Client: The surface my antibody Fv covers is a patch of helices and adjoining loops on an amidohydrolase family protein from Paenibacillus.

The target sequence is: MDGILPDLYALCAEYKAPILMHIDPPQGIPMLKLEEAAKKYPDTIFIFGHANAYNSPENIRSLLSEHPNVYADFFAGFTAFNPSSAYKLEDFVPIIKEFPDRFLLSTDSGYGLTSEENAIQAMYMLLDAFDDPVLAKKIASGNIERLIRDQPITSTQLAAVRQLENRTGKKYDTVNLSKEDASKLLLEAGQPLPGTEDE

The starting Fv is: VH: QVQLVQSGAEVKKPGASVKVSCKGSGYRFAYYPIHWVRQAPGQRLEWIGEIFPIRDKTKYNQKFKGRVTLTVDISASTAYMELSSLRSEDTAVYYCARQGYMLALEIWGQGTLVTVSS VL: DVVMTQSPLSLPVTPGEPASISCRSSQSLLDSFGINLLNWYLQKPGQSPQLLIYGASNRASGVPDRFSGSGSGTDFTLKISRVEAEDVGVYYCMQESQLPPTFGQGTKVEIK

Computed backbone of the complex, before any changes:
């Protein structure tokens, strides 16, 4: 795994592709390994998966302060429903307000949640704790939408666009085509991605 | 201050309906499920149902299915419980409560006595 | 429906002494994620219920540390390490692991 991970990190930086890293004990990557990767690949965006699950507000604060390329994925359902949580949702509000552009709201329903409905309810409990509708919208959707929008065309999408160009004779400016725009283009053109056939 | 304030006591005849209100304040009303629980004299607490205002989703105790309707008015921050075809055994104190951590009922209204008698 | 059974149903206590209340469920409340949706409430005389313990063992905000909850699966216990006069009332366990949520019969705690 480690022999391939550095090359993957460099490639993700080139394409502005965020990497979600699971650091949950016992199977996750140690926090020090995330920090080492973030330092070595400053142009790669790293998403700290379920950051609040086993880390204090101050630990997350330190991580975000030291590593501008790290985003924290907030798992409200863990804090609201998992008995292993040492914290309340409001304990994290100050650091979310300090780093309002660096938090994402998890859609995961697995880790210690009893149902998807409980996960949704916990997300609303967190948003209520902000008492700030602008921050709530940013955490709930704006930050992840920005990260997705800024991603470049993937190599798989590029291959599909080349196939479309060959079929239709029309040329596209793929250097400036985002992942989101390429996805819309390929969907509208009915062009399948390579690899969906090779799976 | 987070609180739930319920409508006043009701006296009803068998076969009538009652509608109890529960007004929430001090929090984002739409973000939390509201539960309804009753307690007949000398009896244990009994769950009636819940409504999640922003999702417009209800769950009912099957015992009351067909007789209970839960609704909300989000703009008034008020939940309603309507119980129809009243019987003498429906005499109870009716509570609303706000859900929180681990589905616990963290905040309770003061209760509404509904008396059903001929 | 999940049947919740409390014992004892009546618990006279001397102030300063410990108290223990048992709650058993007819089915395991433990889900596949290791969570027991079992809560404890106190209803003081003439008042609405108030939350004491959530998730079997977590004290609600403002609840003194003399109250503790324990247990898993089908067997749960509420303990008061040193009973005070304001602790009188009826204690209820409630499960929310299965629809409909159900309460125990209640345990009336009163001063001898």
């Amino acid at each position: 795994m480690d022999g391939i991970l550095p090359d993957l990190y460099a490639l993700c930086a080139e394409y502005k592709a965020p990497i979600l890293m699971h650091i949950d004990p016992p199977q996750g990557i140690p926090m020090l390994k995330l920090e080492e990767a973030a330092k070595k690949y400053p142009d790669t965006i790293f998403i700290f998966g379920h950051a609040n699950a086993y880390n204090s507000p101050e630990n997350i604060r330190s991580l975000l302060s030291e590593h501008p390329n790290v985003y924290a994925d907030f798992f409200a359902g863990f804090t609201a429903f998992n008995p292993s949580s040492a914290y309340k949702l409001e304990d994290f509000v100050p650091i979310i307000k300090e780093f309002p552009d660096r938090f994402l709201l998890s859609t995961d329903s697995g880790y210690g949640l009893t149902s998807e409905e409980n996960a949704i309810q916990a997300m609303y409990m967190l948003l209520d704790a902000f008492d700030d509708p602008v921050l709530a919208k940013k955490i709930a959707s704006g930050n992840i939408e920005r990260l997705i929008r800024d991603q470049p065309i993937t190599s798989t999408q590029l291959a599909a666009v080349r196939q479309l160009e060959n079929r239709t004779g029309k040329k596209y400016d793929t250097v400036n085509l985002s992942k989101e725009d390429a996805s819309k283009l390929l969907l509208e053109a009915g062009q399948p991605l390579p690899g969906t056939e090779d799976e | 201050q987070v609180q739930l304030v319920q409508s006043g006591a009701e006296v009803k005849k068998p076969g009538a309906s009652v509608k109890v209100s529960c007004k929430g304040s001090g929090y984002r009303f739409a973000y939390y499920p509201i539960h309804w629980v009753r307690q007949a004299p000398g009896q244990r607490l009994e769950w009636i149902g819940e409504i999640f205002p922003i999702r417009d989703k209800t769950k009912y105790n099957q015992k009351f299915k067909g007789r209970v309707t839960l609704t909300v008015d989000i703009s008034a921050s008020t939940a309603y419980m309507e119980l129809s075809s009243l019987r003498s055994e429906d005499t109870a104190v009716y509570y609303c409560a706000r859900q929180g951590y681990m589905l616990a009922l963290e905040i309770w209204g003061q209760g509404t006595l509904v008396t059903v008698s001929s | 429906d999940v049947v919740m059974t409390q014992s004892p149903l009546s618990l006279p206590v001397t102030p300063g002494e410990p108290a223990s209340i048992s709650c058993r469920s007819s089915q395991s409340l433990l889900d596949s994620f290791g969570i027991n949706l079992l809560n404890w409430y106190l209803q003081k005389p003439g008042q609405s219920p108030q939350l004491l313990i959530y998730g079997a063992s977590n004290r609600a905000s403002g609840v003194p540390d003399r109250f503790s909850g324990s247990g898993s699966g089908t067997d749960f216990t509420l303990k008061i390490s040193r009973v005070e006069a304001e602790d009188v009332g009826v204690y209820y366990c409630m499960q929310e692991s299965q629809l409909p949520p159900t309460f125990g019969q209640g345990t009336k705690v009163e001063i001898k």

How do they meet?

Consultant: All structures and binding effects here are inferred by computation, and none is measured. HC and LC mark the binder's heavy and light chains, and numbering runs sequentially along each chain, without an antibody scheme.

HC CDR1 and CDR2 lie along the target helix from E117 to D128. In CDR3, HC Y101 sits among target A80, K88, L89 and M125, while HC M102 shares a backbone hydrogen bond with target A80. LC CDR1 covers the target loop around G112.

Client: What does HC L103I + LC D31N do?

Consultant: It is predicted to leave binding about the same. The branched HC I103 rests against target T114, where leucine meets F81, and LC N31 trades a faint contact with target T114 for one with G112. Elsewhere, a hydrogen bond to target E90 appears and one to K88 disappears. These exchanges may cancel out, and the starting design remains the parent sequence.

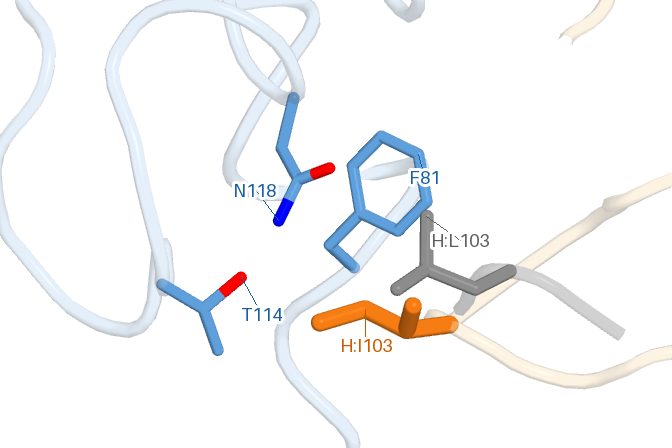
HC L103I is shown near target F81, T114 and N118, with the old side chain gray, the new one orange and target residues blue. In every panel, a dashed line is a polar contact in that particular model; the text goes by what most predictions agree on, which may be fewer bonds.

Client: And HC Y32K + HC G100L?

Consultant: That variant is predicted to weaken binding sharply. In the parent sequence, HC Y32 lies against target M125 and hydrogen-bonds to D128, while HC G100 grazes target Q121 and M125. The variant has no reliable placement. Losing the ring or crowding the helix with leucine could each be responsible, and neither change is kept.

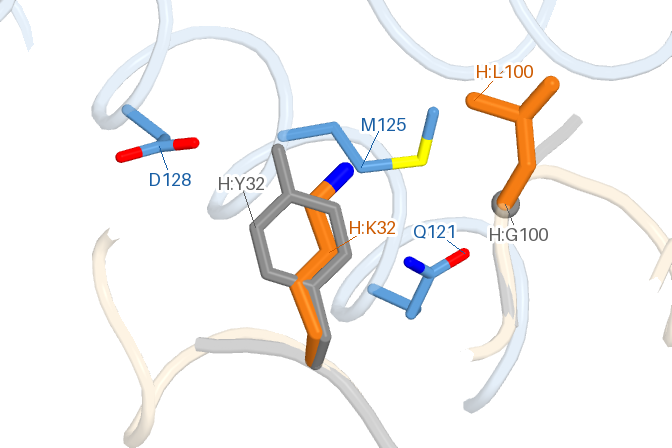
HC Y32K + HC G100L is laid onto the parent pose beside target Q121, M125 and D128.

Client: How about HC Q99R + HC L103G?

Consultant: This pair is predicted to strengthen binding. HC Q99 hardly reaches target Q121, whereas the longer arginine hydrogen-bonds to both N118 and Q121, whose amides suit its donor groups. HC G103 gives up most of the contact with target F81, perhaps leaving room for arginine. HC Y101 also gains a hydrogen bond to target E90, although a salt bridge to D131 and a hydrogen bond to K88 are lost. The changes share the credit, and both enter the parent sequence.

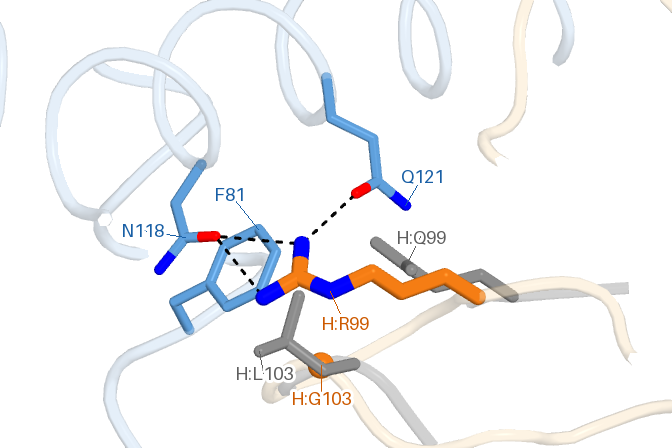
HC Q99R + HC L103G is shown with target F81, N118 and Q121.

Client: What happens with HC Y101R + LC F33L?

Consultant: Binding is predicted to weaken greatly, so the parent sequence stays. HC Y101 combines ring packing with hydrogen bonds to target E90 and the L89 backbone, and LC F33 leans on target Y111. No dependable pose emerges for the replacements. Arginine may fit the partly nonpolar site poorly, but two aromatic rings go at once.

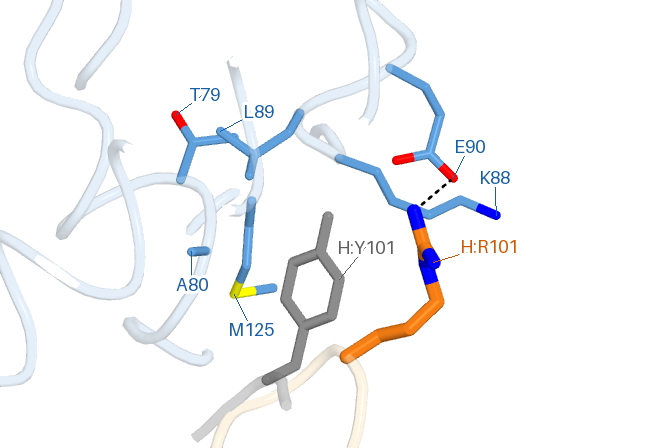
HC Y101R is shown among target A80, K88, L89, E90 and M125.

Client: And HC Y101H + HC M102Y?

Consultant: This is also predicted to weaken binding greatly, and is set aside. The new contacts are uncertain. Histidine may be too short to reproduce the hydrogen bonds of HC Y101, and a rigid tyrosine may not settle against target F81 and P83 as the flexible HC M102 does.

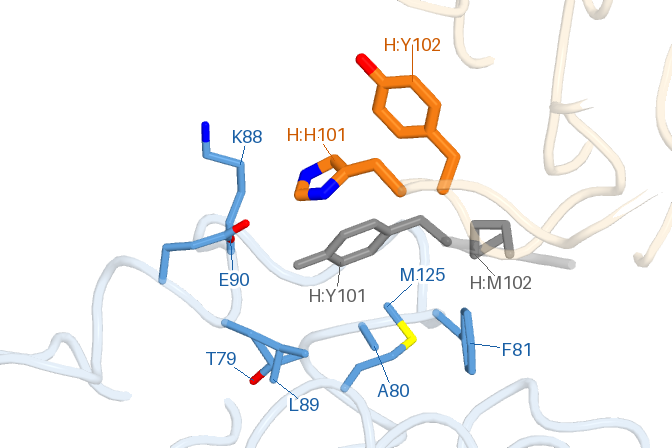
HC Y101H + HC M102Y is shown near target A80, F81, L89, E90 and M125.

Client: What about HC R99Q + HC G103I?

Consultant: The prediction is much weaker binding, so neither change stays. The variant removes the arginine that bonds to target N118 and Q121, returns bulk beside F81, and has no trustworthy pose. Yet HC L103I + LC D31N holds a pose with the same heavy chain, so these contacts explain the result only partly.

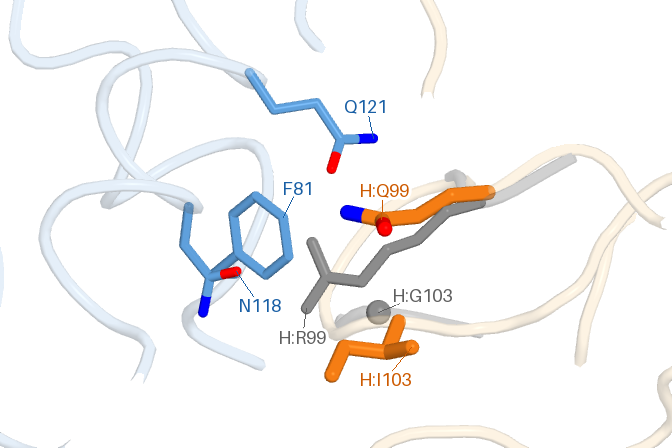
HC R99Q + HC G103I is overlaid on the parent pose with target F81, N118 and Q121.

Client: How does HC R55I + LC L99T fare?

Consultant: It is predicted to strengthen binding, and both changes are carried forward. HC R55, in CDR2, forms a salt bridge with target E117 in the starting design, but in the parent sequence it only lies against I120. Isoleucine keeps that contact and plausibly suits a nonpolar neighbor better. LC position 99, in CDR3, has no lasting target contact with either residue. HC R28 also regains its salt bridge to target D131, so the source of the gain is uncertain.

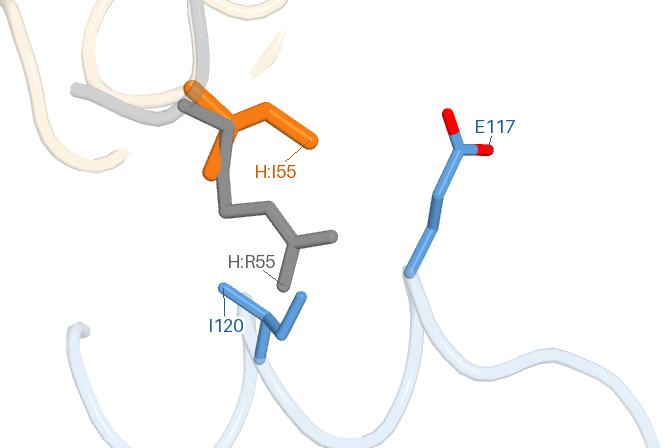
HC R55I is shown beside target E117 and I120.

Client: What do you expect of LC A56V + LC E96A?

Consultant: Together they are predicted to strengthen binding, and they join the parent sequence. These positions, in LC CDR2 and CDR3 respectively, make no stable target contact before or after. HC M102 adds packing against target A80, while HC I55 loosens from target I120. An indirect effect on loop shape or charge is possible, but the contacts do not explain the gain.

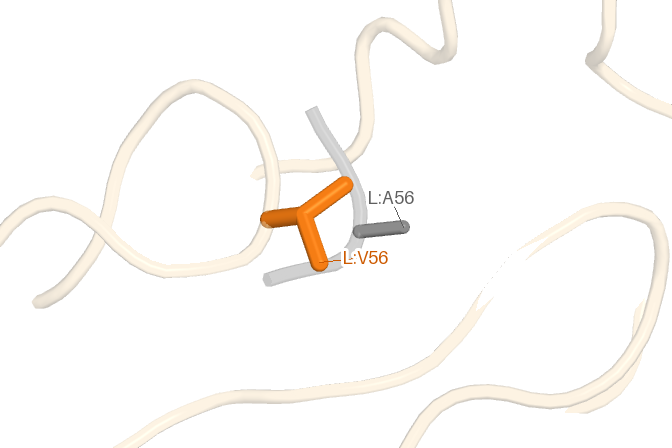
LC A56V is shown with no target residue near enough to draw.

Client: And HC R99L + LC V56A?

Consultant: This variant is predicted to weaken binding severely and is dropped. HC L99 touches target Q121 and keeps a backbone hydrogen bond there, but its hydrocarbon side chain cannot replace arginine's bonds to N118 and Q121. Packing against target F81 goes too. That is a likely cause, although the LC reversion, away from the target, may contribute.

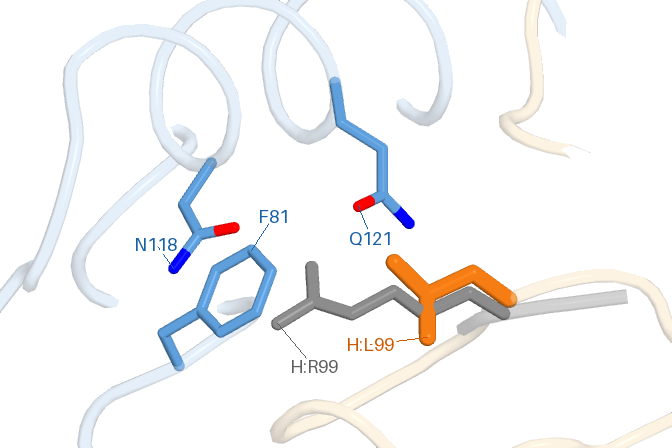
HC R99L is shown with target F81, N118 and Q121.

Client: What does HC Y31V + LC Y54F give?

Consultant: Predicted binding weakens, leaving the parent sequence in place. HC Y31 spans target Y124, L127 and D128, whereas the smaller valine misses L127. Its neighbor HC Y32 also loses its packing and hydrogen bond with target D128. In the framework, LC F54 lacks the hydroxyl and only brushes target K88, which tyrosine rests against. Either change could matter.

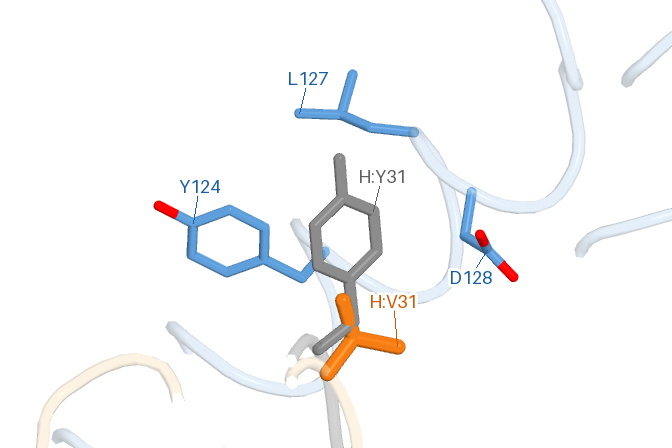
HC Y31V is shown against target Y124, L127 and D128.

Client: How about HC P33Y + LC D31Q?

Consultant: That pair is predicted to weaken binding and is not kept. HC Y33 sits against target Q121 just as proline does. LC Q31 still skims target G112 and T114, losing only a faint touch on L113. Such small differences explain little, though proline may help hold HC CDR1 in shape.

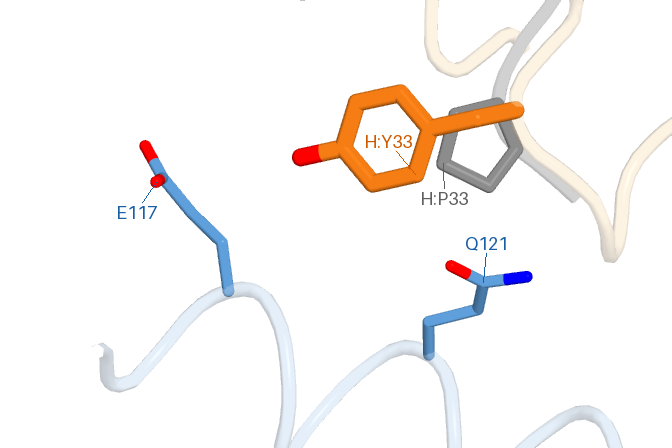
HC P33Y is shown near target E117 and Q121.

Client: What about HC I54W + HC Y101W?

Consultant: A large loss of binding is predicted, so the parent sequence stands. HC I54 normally contacts target Y124, and HC Y101 fits between target A80, K88, L89 and M125. The variant cannot be placed with confidence. Tryptophan may be too bulky at either site, and it lacks tyrosine's hydroxyl.

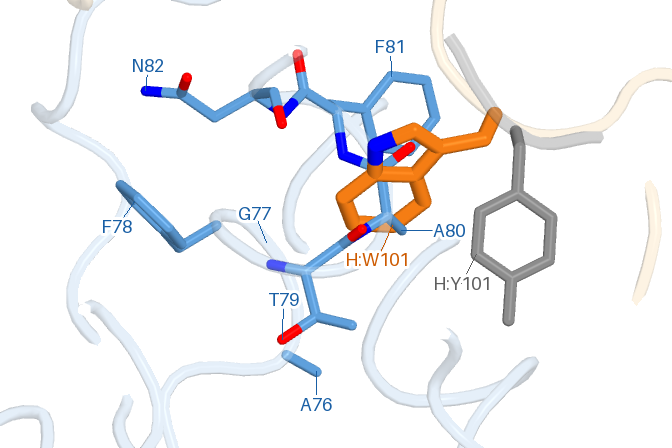
HC Y101W is laid onto the parent pose beside target residues A76 through N82.

Client: And LC D31N + LC F33Y?

Consultant: Predicted binding is essentially unchanged. LC N31 hydrogen-bonds to the backbone of target G112, where aspartate only grazes the loop. LC Y33 covers target G110, Y111 and G112 as phenylalanine does. This edge seems to tolerate conservative changes, but the added bond brings no clear benefit, and neither change is adopted.

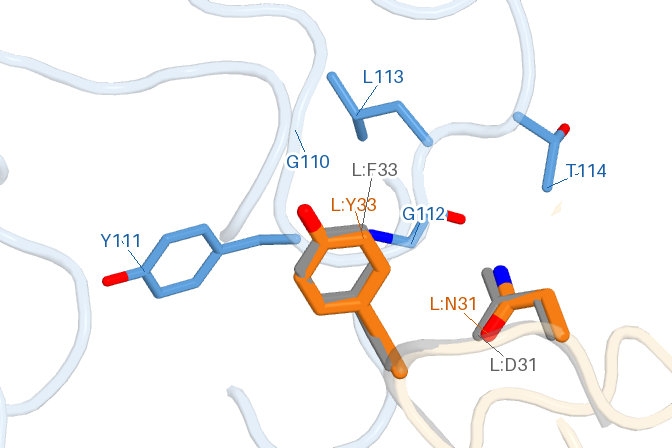
LC D31N + LC F33Y is shown along the target loop from G110 to T114.

Client: What happens with HC Y101L + HC M102L?

Consultant: The two leucines are predicted to weaken binding greatly and are discarded. In the parent sequence, HC M102 lies along target A80 through P83, and HC Y101 bonds to target L89 and E90. Without a credible new pose, I can only infer that nonpolar character is insufficient: leucine has neither tyrosine's polar tip nor methionine's unbranched reach.

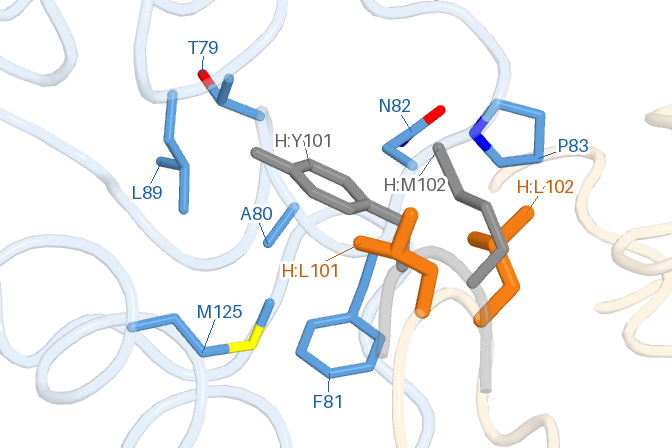
HC Y101L + HC M102L is shown with target A80, F81, N82, P83, L89 and M125.

Client: How does HC R99Q + HC Y101G do?

Consultant: It is predicted to weaken binding sharply, and the parent sequence is retained. HC Q99 merely brushes target T114, N118 and Q121, while HC G101 loses the tyrosine's contacts and grazes target F81 and G112. The pose shifts: HC M102 bonds to the target G112 backbone, and HC R28 moves its salt bridge from target D131 to D128. This suggests the replaced side chains help position the Fv.

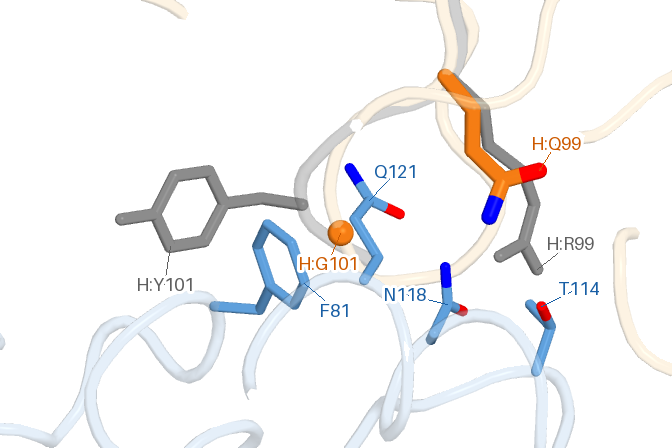
HC R99Q + HC Y101G is shown with the old binder laid onto the new pose, near target F81, T114, N118 and Q121.

Client: And HC I55K + HC R99Q?

Consultant: Here too, binding is predicted to weaken greatly, and neither change is kept. HC K55 loses isoleucine's light touch on target I120, and HC F52 also loses its packing there. HC Q99 only skims target F81 and Q121, without arginine's hydrogen bonds. Every variant that removes HC R99 fares much worse, which points to its importance, though each carries another change.

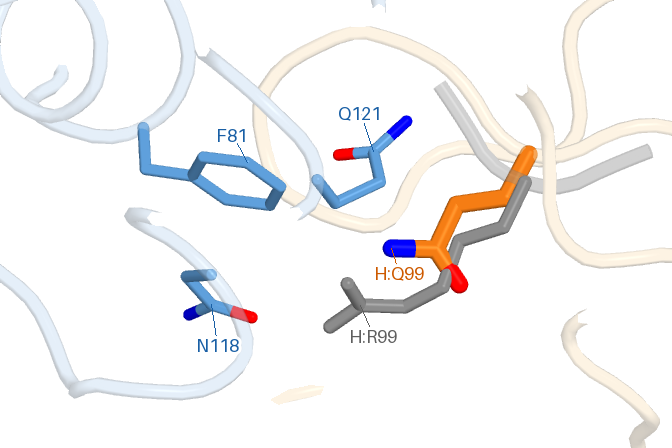
HC R99Q is shown beside target F81, N118 and Q121.

Client: Which design comes out best overall?

Consultant: The one carrying HC R55I + HC Q99R + HC L103G + LC A56V + LC E96A + LC L99T. It is predicted to bind far more strongly than the starting design, with moderate confidence in the modelled interface.

Its sequence is: VH: QVQLVQSGAEVKKPGASVKVSCKGSGYRFAYYPIHWVRQAPGQRLEWIGEIFPIIDKTKYNQKFKGRVTLTVDISASTAYMELSSLRSEDTAVYYCARRGYMGALEIWGQGTLVTVSS VL: DVVMTQSPLSLPVTPGEPASISCRSSQSLLDSFGINLLNWYLQKPGQSPQLLIYGVSNRASGVPDRFSGSGSGTDFTLKISRVEAEDVGVYYCMQASQTPPTFGQGTKVEIK

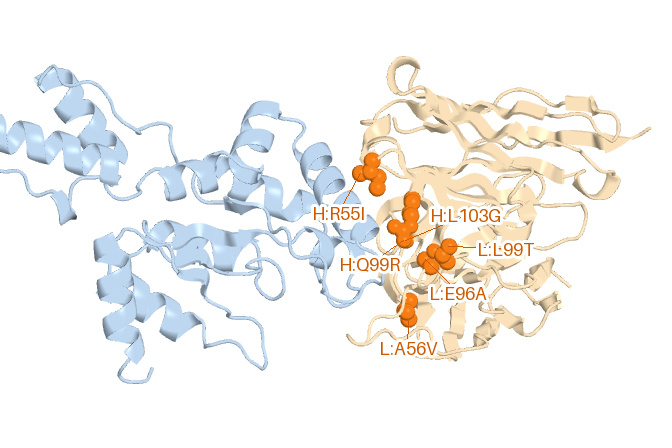
The whole final complex is shown with the target pale blue, the binder pale orange and side chains that differ from the start as orange spheres.

Client: So what does this target want from a binder?

Consultant: The predictions favor an interface built around HC CDR3. That means a long hydrogen-bond donor, HC R99, for target N118 and Q121, accompanied by the small HC G103. It also means a ring with a polar tip, HC Y101, by target L89, E90 and M125, and a flexible nonpolar chain, HC M102, along target A80 to P83.

Around that core, they favor HC Y31 and HC Y32 on the helix near target D128, nonpolar HC F52, HC I54 and HC I55 near target I120 and Y124, and an aromatic ring at LC position 33. HC R28 and HC K59 supply positive charges for target D131 and E117.

Since the changes come in pairs, individual preferences remain inferences. Still, the predictions argue against replacing HC R99, HC Y101 or HC M102, even with broadly similar side chains, and against giving up the tyrosines or proline of HC CDR1.